The surface covered by the binder spans several strands, their neighbouring loops and a helix of the target, a DUF5655 domain-containing protein from Paracoccaceae. The binder is a nanobody, numbered sequentially along its chain. All structures here are computed, as is every judgement of whether binding rises, falls or holds.

Target sequence: MKIADLRDEIVAAEAKAAFDVLVDGFAALAGFSVQAHEQGFLNSLRIRRGDDFCFAAIPNDEWVLAYIRRPELRRGQLTPESVMAAFPEARLNNKGEIILRIRDAATAARWLEMIRAVA

Starting nanobody: EVQLVESGGGLVQAGGSLRLSCAASGFNIANDQTTWYRQAPGKEREWVAAIVSNDSTLYADSVKGRFTISRDNSKNTVYLQMNSLKPEDTAVYYCNVFRELSPPRSVEYWGQGTQVTVSS

Predicted starting complex, target first:
Amino acid sequence: MKIADLRDEIVAAEAKAAFDVLVDGFAALAGFSVQAHEQGFLNSLRIRRGDDFCFAAIPNDEWVLAYIRRPELRRGQLTPESVMAAFPEARLNNKGEIILRIRDAATAARWLEMIRAVA
Amino acid sequence: EVQLVESGGGLVQAGGSLRLSCAASGFNIANDQTTWYRQAPGKEREWVAAIVSNDSTLYADSVKGRFTISRDNSKNTVYLQMNSLKPEDTAVYYCNVFRELSPPRSVEYWGQGTQVTVSS
């Protein structure tokens, strides 16, 4: 599965732009790999720091659902409290991951900048 | 019909206390994340406190040690106990309930807000 196939799942132009910002931003970070992953009927963008699956993004018609996964949280650089202070709409899911619906490129850029600052 | 109704706001002197309630109807809040937000005039909405499905609690730095969030499942209600109130706590306080279903799907509900005014 290619990254372009994930992008094509998105309908809203603003959310496609957000997806592109996320892909390009993560790909520019040293030591990170960015891959499209097919998982049954749910496809995702998977971002690894070395072997650690640290971030994800799930495309939707109108947004991209971005994840900060537990391996990244265990680094102690990002916490639910610090992320929610910067992004009040972020939530903690029942697996202890931080999730955010990203609807536009500006929000994606802010998300990436927060991550880059602790990369 | 699903509703969240905030109550318990009012006018209080600095150093005082208030207890806000977020009462849910039409659904059960026991396994959801409930978050209190606040918005002062001319300012962006900011998060205040959250209680998640396993009863773990989170607090914004500006309220840690002063505010306590709790949940009473028998009354389908979440509370925000606000102690040592300061004028900068003046805002409309909103309750939000969030549940992740099957990613990327979720449900989210907002209350109407309750005014808290802290005088010096």
């Amino acid at each position: 599965m290619k990254i372009a196939d994930l992008r094509d799942e998105i309908v809203a132009a603003e959310a496609k732009a957000a997806f592109d910002v996320l892909v390009d931003g993560f790909a520019a970070l040293a030591g990170f790999s960015v891959q499209a992953h097919e998982q049954g009927f749910l496809n995702s963008l998977r971002i690894r720091r070395g072997d650690d699956f640290c971030f994800a993004a799930i495309p939707n018609d109108e947004w991209v659902l971005a994840y900060i996964r537990r391996p990244e949280l265990r680094r102690g650089q990002l916490t639910p409290e610090s992320v929610m202070a910067a992004f009040p709409e972020a939530r903690l899911n029942n697996k202890g991951e931080i999730i955010l619906r990203i609807r536009d490129a500006a929000t994606a850029a802010r998300w990436l900048e927060m991550i880059r600052a602790v990369a | 019909e699903v509703q969240l109704v905030e109550s318990g706001g009012g006018l209080v002197q600095a150093g005082g206390s208030l207890r806000l309630s977020c009462a849910a109807s039409g659904f059960n809040i026991a396994n959801d994340q409930t978050t209190w937000y606040r918005q002062a005039p001319g300012k962006e909405r900011e998060w205040v406190a959250a209680i998640v499905s396993n009863d773990s609690t989170l607090y914004a730095d500006s309220v840690k040690g002063r505010f306590t969030i709790s949940r009473d499942n028998s009354k389908n209600t979440v509370y925000l106990q606000m102690n040592s109130l300061k004028p900068e706590d003046t805002a409309v306080y909103y309750c939000n309930v969030f549940r992740e279903l099957s990613p990327p799907r979720s449900v989210e509900y907002w209350g109407q807000g309750t005014q808290v005014t802290v005088s010096s």

Each round mutates the parent sequence, the best nanobody so far, and is compared with it.

## Round 1: E100G

E100 in CDR3 hydrogen-bonds to target Y67 and rests against target N93. Does E100G weaken binding?

Prediction: Yes, greatly. No reliable binding arrangement emerges, probably because glycine has no side chain to make either contact.

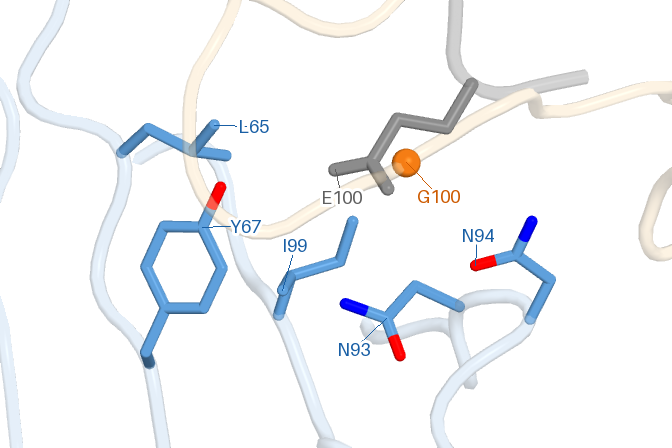
E100G near target Y67 and N93, with the old side chain gray, the new one orange and target residues blue. Throughout, dashed lines are the polar contacts of just the one model drawn; some don't hold up in repeat predictions, and the text doesn't count them.

## Round 2: P103F

P103 in CDR3 grazes target L42, I58 and Y67. What does P103F do to affinity?

Prediction: It lowers it sharply, leaving the complex uncertain. Proline may matter more for shaping the loop than for touching the target.

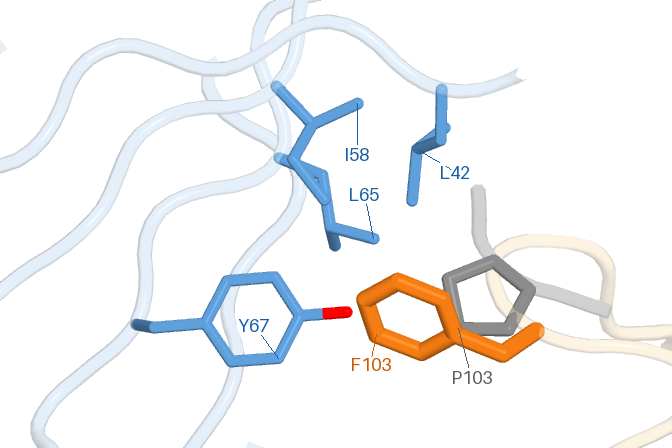
P103F beside target L42, I58, L65 and Y67.

## Round 3: P103G

With P103G at the same lightly touching position, is binding tightened or loosened?

Prediction: Loosened, by the look of it. Glycine only brushes target L42, and binder P104 trades target L65 for L42. With both large and small replacements failing, proline's rigidity is the likely asset.

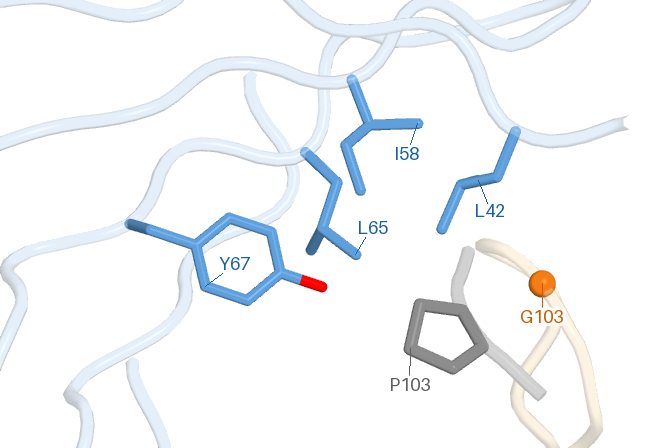
P103G with target L42, I58, L65 and Y67.

## Round 4: E100R and R105H

In CDR3, E100 meets target Y67 and N93, while R105 has no lasting contact. Can E100R with R105H be regarded as beneficial?

Prediction: No, the pair is strongly detrimental, and its placement is unreliable. Reversing the charge at 100 is a plausible cause, but the two effects cannot be separated.

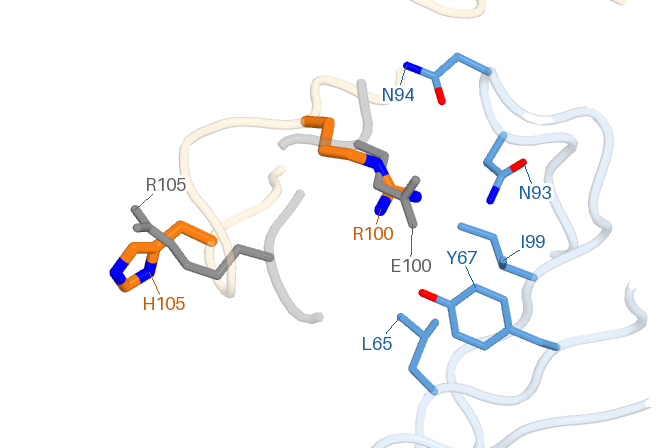
E100R and R105H, laid onto the earlier pose, near target Y67 and N93.

## Round 5: S53V

S53 in CDR2 just reaches target N94. Does S53V give a better, worse or equivalent binder?

Prediction: A better binder, and the new parent sequence. Valine settles against target N94, and the binder's Y59 backbone gains a hydrogen bond to target E81. Binder Y37 and N96 each lose a hydrogen bond, and P104 leaves target L65. A larger side chain seems to fill this edge better.

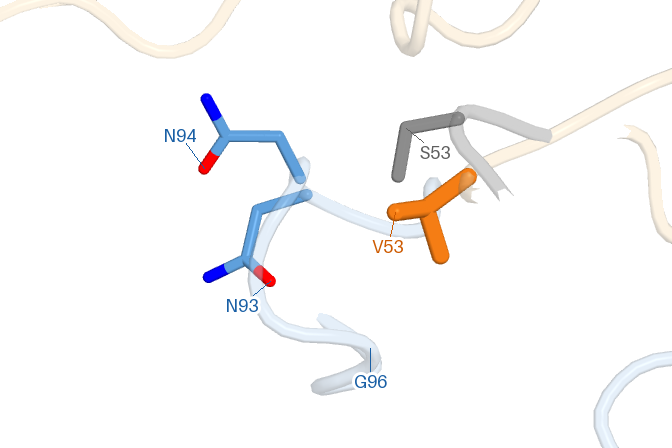
S53V near target N93, N94 and G96, with the old binder laid onto the new pose.

## Round 6: E100Q

E100 now hydrogen-bonds to both target Y67 and N93. Does E100Q make a weaker binder?

Prediction: Yes, much weaker. Glutamine makes neither bond. Binder Y37 and N96 regain theirs, but Y59 and K64 lose hold of target E81. Since glutamine is nearly glutamate's size, the carboxylate, a strong hydrogen-bond acceptor, appears to be what counts.

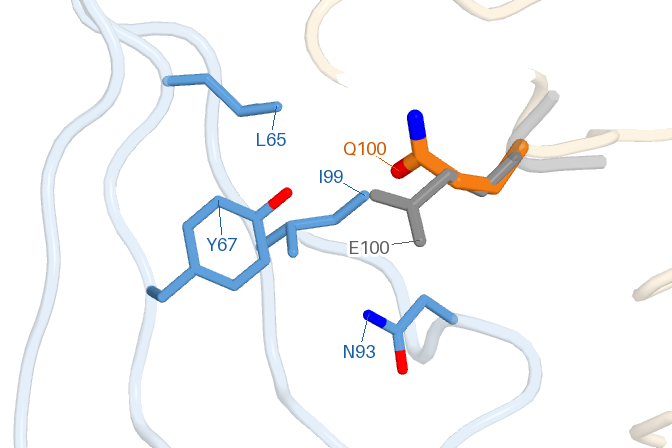
E100Q among target L65, Y67, N93 and I99.

## Round 7: Q33M and A50M

Q33 in CDR1 lies against target R91 and hydrogen-bonds to the target's L92 backbone; A50 in CDR2 makes no steady contact. How do Q33M and A50M together affect affinity?

Prediction: They lower it steeply, and no dependable complex forms. Methionine cannot replace the glutamine's hydrogen bond, though crowding at 50 could also be responsible.

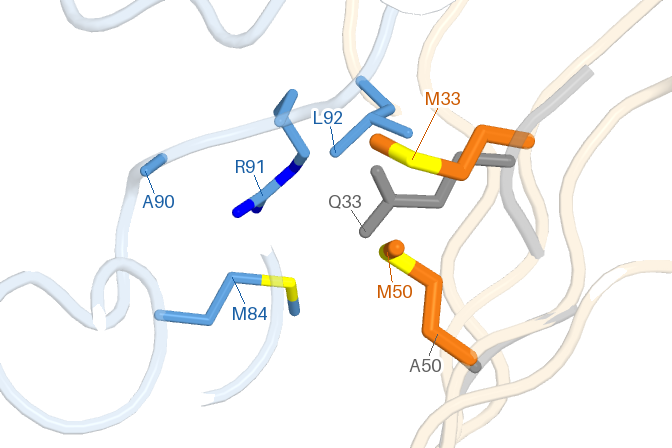
Q33M and A50M, laid onto the earlier pose, near target M84, R91 and L92.

## Round 8: T57R

T57 in CDR2 skims target E81. With T57R, is binding tightened or loosened?

Prediction: Seemingly neither, so the parent sequence stays. Binder E100 adds contact with target Y67, but the arginine forms no salt bridge with target E81, suggesting it is poorly placed to use its charge.

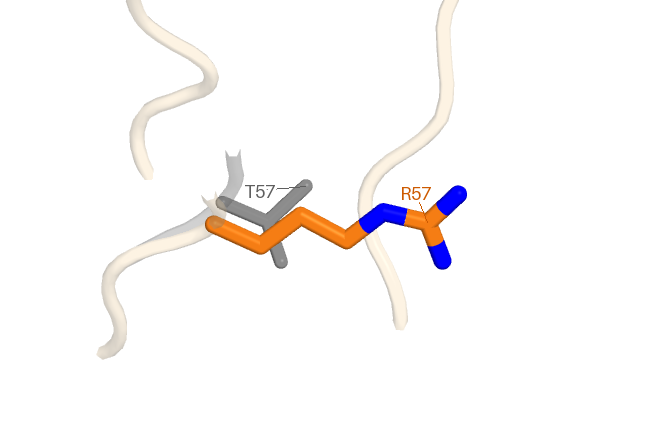
T57R, with no target residue close enough to draw.

## Round 9: T57P

Can T57P, replacing the same peripheral threonine, be considered beneficial?

Prediction: Yes, and it is carried forward. Proline likewise only skims target E81, so the contacts do not explain the gain.

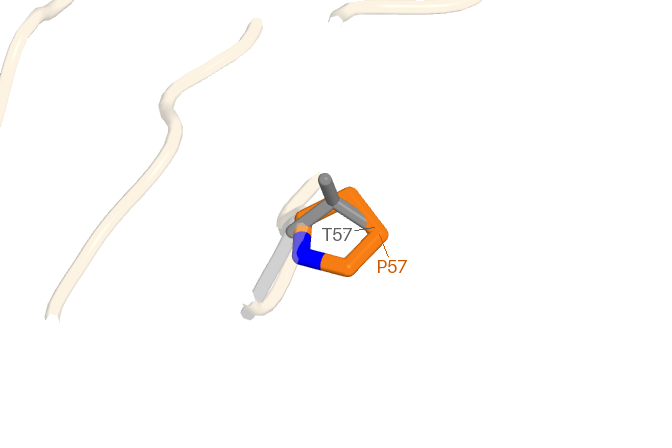
T57P, with no target residue near enough to show.

## Round 10: Y59F and F98Q

Y59 in CDR2 bonds through its backbone to target E81, and F98 in CDR3 lies across target R91, L92 and I99. Is the binder better, worse or equivalent with Y59F and F98Q?

Prediction: Far worse, with no trustworthy placement. Phenylalanine keeps the backbone at 59, so losing the ring at 98 is the likelier cause, though neither mutation is tested alone.

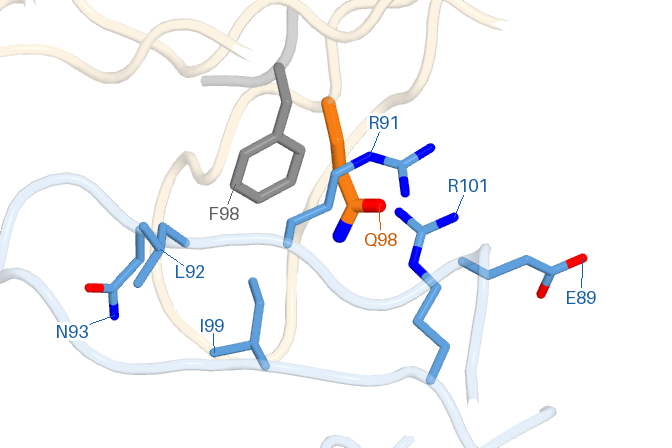
F98Q facing target R91, L92 and I99.

## Round 11: P103G

P103 still grazes target L42, I58 and Y67. Does P103G weaken the current parent sequence?

Prediction: Yes, severely. This time no convincing complex emerges, again suggesting that CDR3 needs proline's restraint.

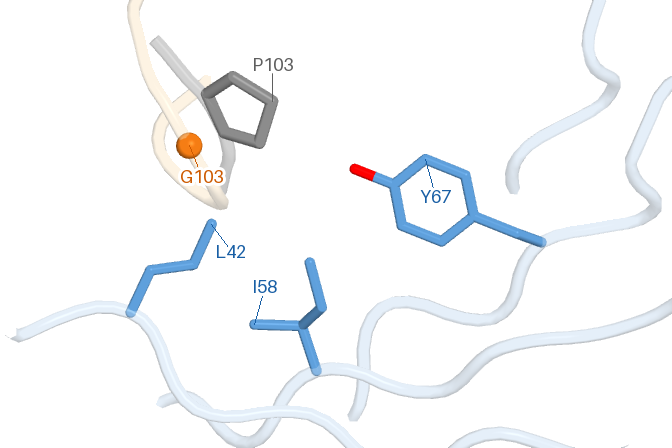
P103G near target L42, I58 and Y67.

## Round 12: T35G and P104L

T35 in CDR1 has no steady contact, while P104 in CDR3 sits against target I58 and N60. What do T35G and P104L do to affinity?

Prediction: They raise it, and both join the parent sequence. Glycine stays out of contact, while leucine nestles among target L42, I58 and L65. Binder N96 regains its bond to target R91, although V53, L58 and F98 shed some packing. Leucine plausibly suits this hydrophobic patch, but the credit belongs to the pair.

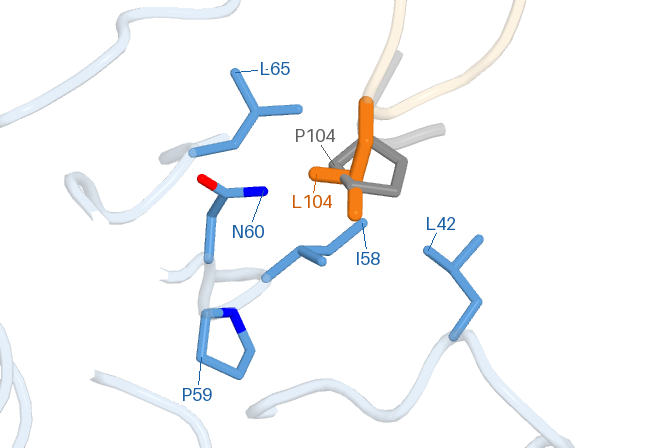
P104L against target L42, I58, N60 and L65.

## Round 13: Q33E

Q33 touches target R91 and L92 and hydrogen-bonds to the latter's backbone. With Q33E, does binding tighten or loosen?

Prediction: It loosens considerably. Glutamate keeps only the packing against target L92, and binder E100 shifts from target N94 toward Y67 and N93. Like methionine, glutamate lacks a side-chain hydrogen-bond donor, which the target backbone probably requires.

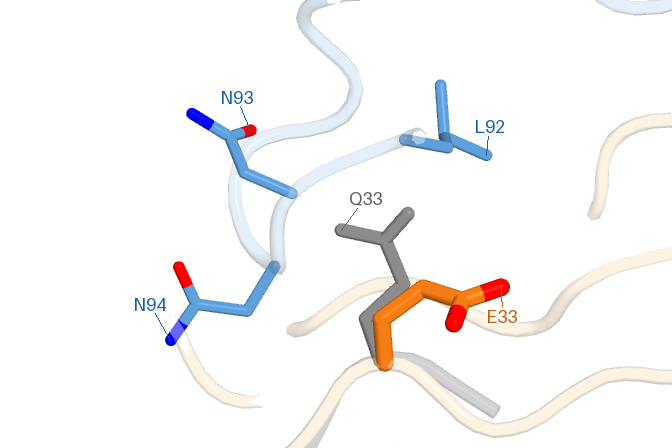
Q33E near target L92, N93 and N94, with the old binder laid onto the new pose.

## Round 14: F98I and S106L

In CDR3, F98 covers target R91 and I99, and S106 hydrogen-bonds to target R101. Can F98I with S106L be regarded as helpful?

Prediction: No, the pair is highly detrimental, and the binding arrangement becomes uncertain. It removes both a flat ring suited to lying along arginine and a hydrogen-bonding hydroxyl; either loss might be decisive.

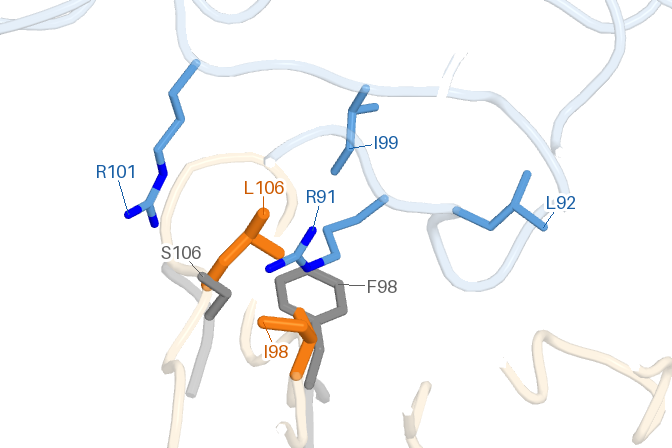
F98I and S106L near target R91, I99 and R101.

## Round 15: P57Y

P57 has only glancing contact with target E81. Is the P57Y binder better, worse or equivalent?

Prediction: Equivalent, and it is not kept. Tyrosine stays peripheral, while binder L58 picks up target P80 and the E100 backbone bonds to target N94. Proline's rigidity therefore seems unnecessary here.

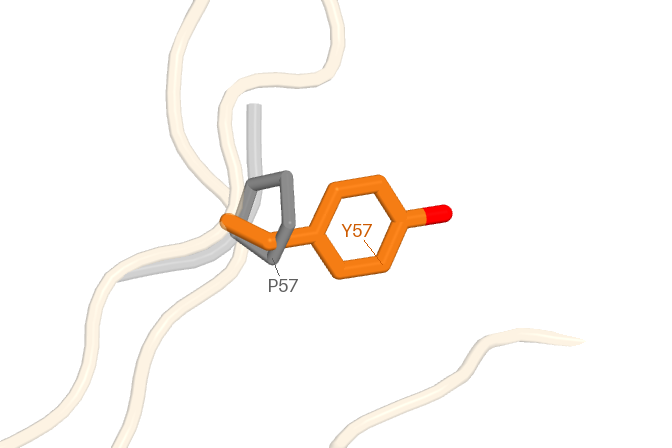
P57Y, with no target residue close enough to draw.

## Round 16: L58E

Binder L58 in CDR2 leans on target E81. Does L58E weaken binding?

Prediction: Yes, by a lot. Glutamate leaves target E81 and merely brushes target L92. Binder Y59 loses its bond to E81, and binder D61 moves close to that acid, gaining a backbone bond but pairing like charges. Repulsion from the target's acidic helix probably disturbs the fit.

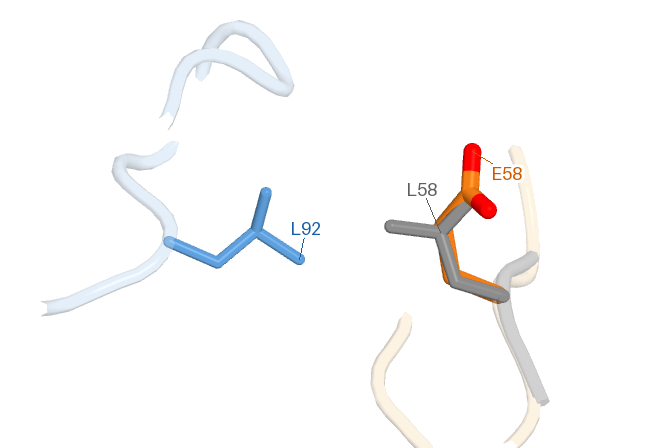
L58E near target L92, with the old binder laid onto the new pose.

## Round 17: E108Y

E108 in CDR3 forms a salt bridge with target R91. What does E108Y do to affinity?

Prediction: It lowers it substantially. Tyrosine lies against target R91 and R101, but the salt bridge is gone, and binder Q33, Y59 and P103 lose contacts. Packing apparently cannot replace charge pairing here.

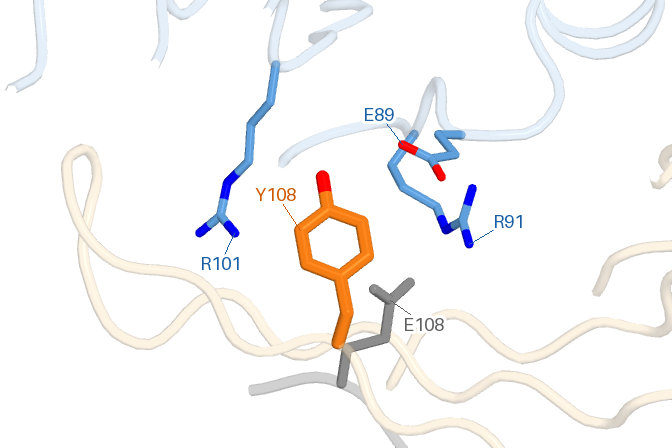
E108Y beside target E89, R91 and R101.

## Round 18: V53Q

V53 now only brushes target L92, N93, N94 and G96. With V53Q, is binding tightened or loosened?

Prediction: Seemingly neither, so valine stays. Glutamine hydrogen-bonds to the target's L92 backbone, and binder E100 adds a backbone bond to target N94. These may simply replace bonds to water.

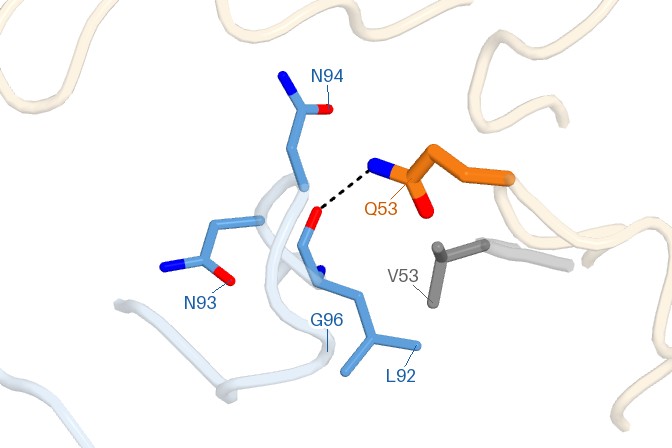
V53Q with target L92, N93, N94 and G96.

## The resulting design

The best design comes from round 12 and carries T35G, S53V, T57P and P104L. Its interface is confidently modelled, and its predicted binding is far better than that of the start.

Final nanobody: EVQLVESGGGLVQAGGSLRLSCAASGFNIANDQTGWYRQAPGKEREWVAAIVVNDSPLYADSVKGRFTISRDNSKNTVYLQMNSLKPEDTAVYYCNVFRELSPLRSVEYWGQGTQVTVSS

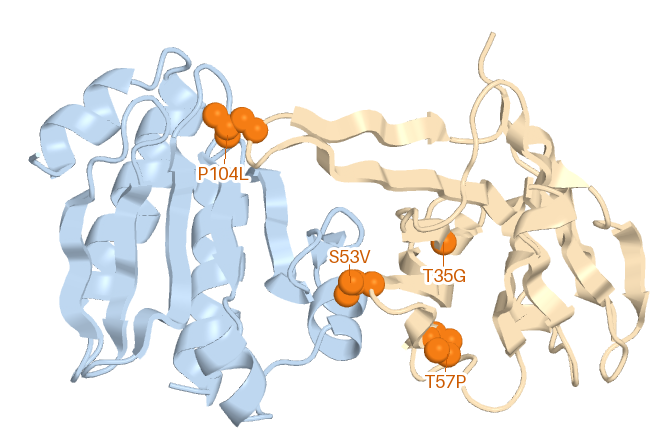
The final complex, with the target pale blue, the binder pale orange and side chains that differ from the start as orange spheres.

## What this target wants

The predictions favor surrounding target R91 with binder partners: an acid at 108, probably an aromatic ring at 98, and hydrogen bonds from Y37 and N96. They also favor glutamine at binder 33 for the target's L92 backbone and glutamate at binder 100 beside target N93 and N94. Binder S106 reaches target R101, though its value is never isolated.

At the hydrophobic patch of target L42, I58 and L65, the preferred binder has proline at 103 and leucine at 104, the latter tested only with G35. Along the target helix, binder W47 and L58 supply packing, while K64 and the Y59 backbone hold target E81. Binder positions 53 and 57 leave some choice: valine or glutamine at the first, proline or tyrosine at the second.

The predictions argue against placing an acid at binder 58, removing the acids at 100 or 108, losing the donor at 33, or replacing the proline at 103.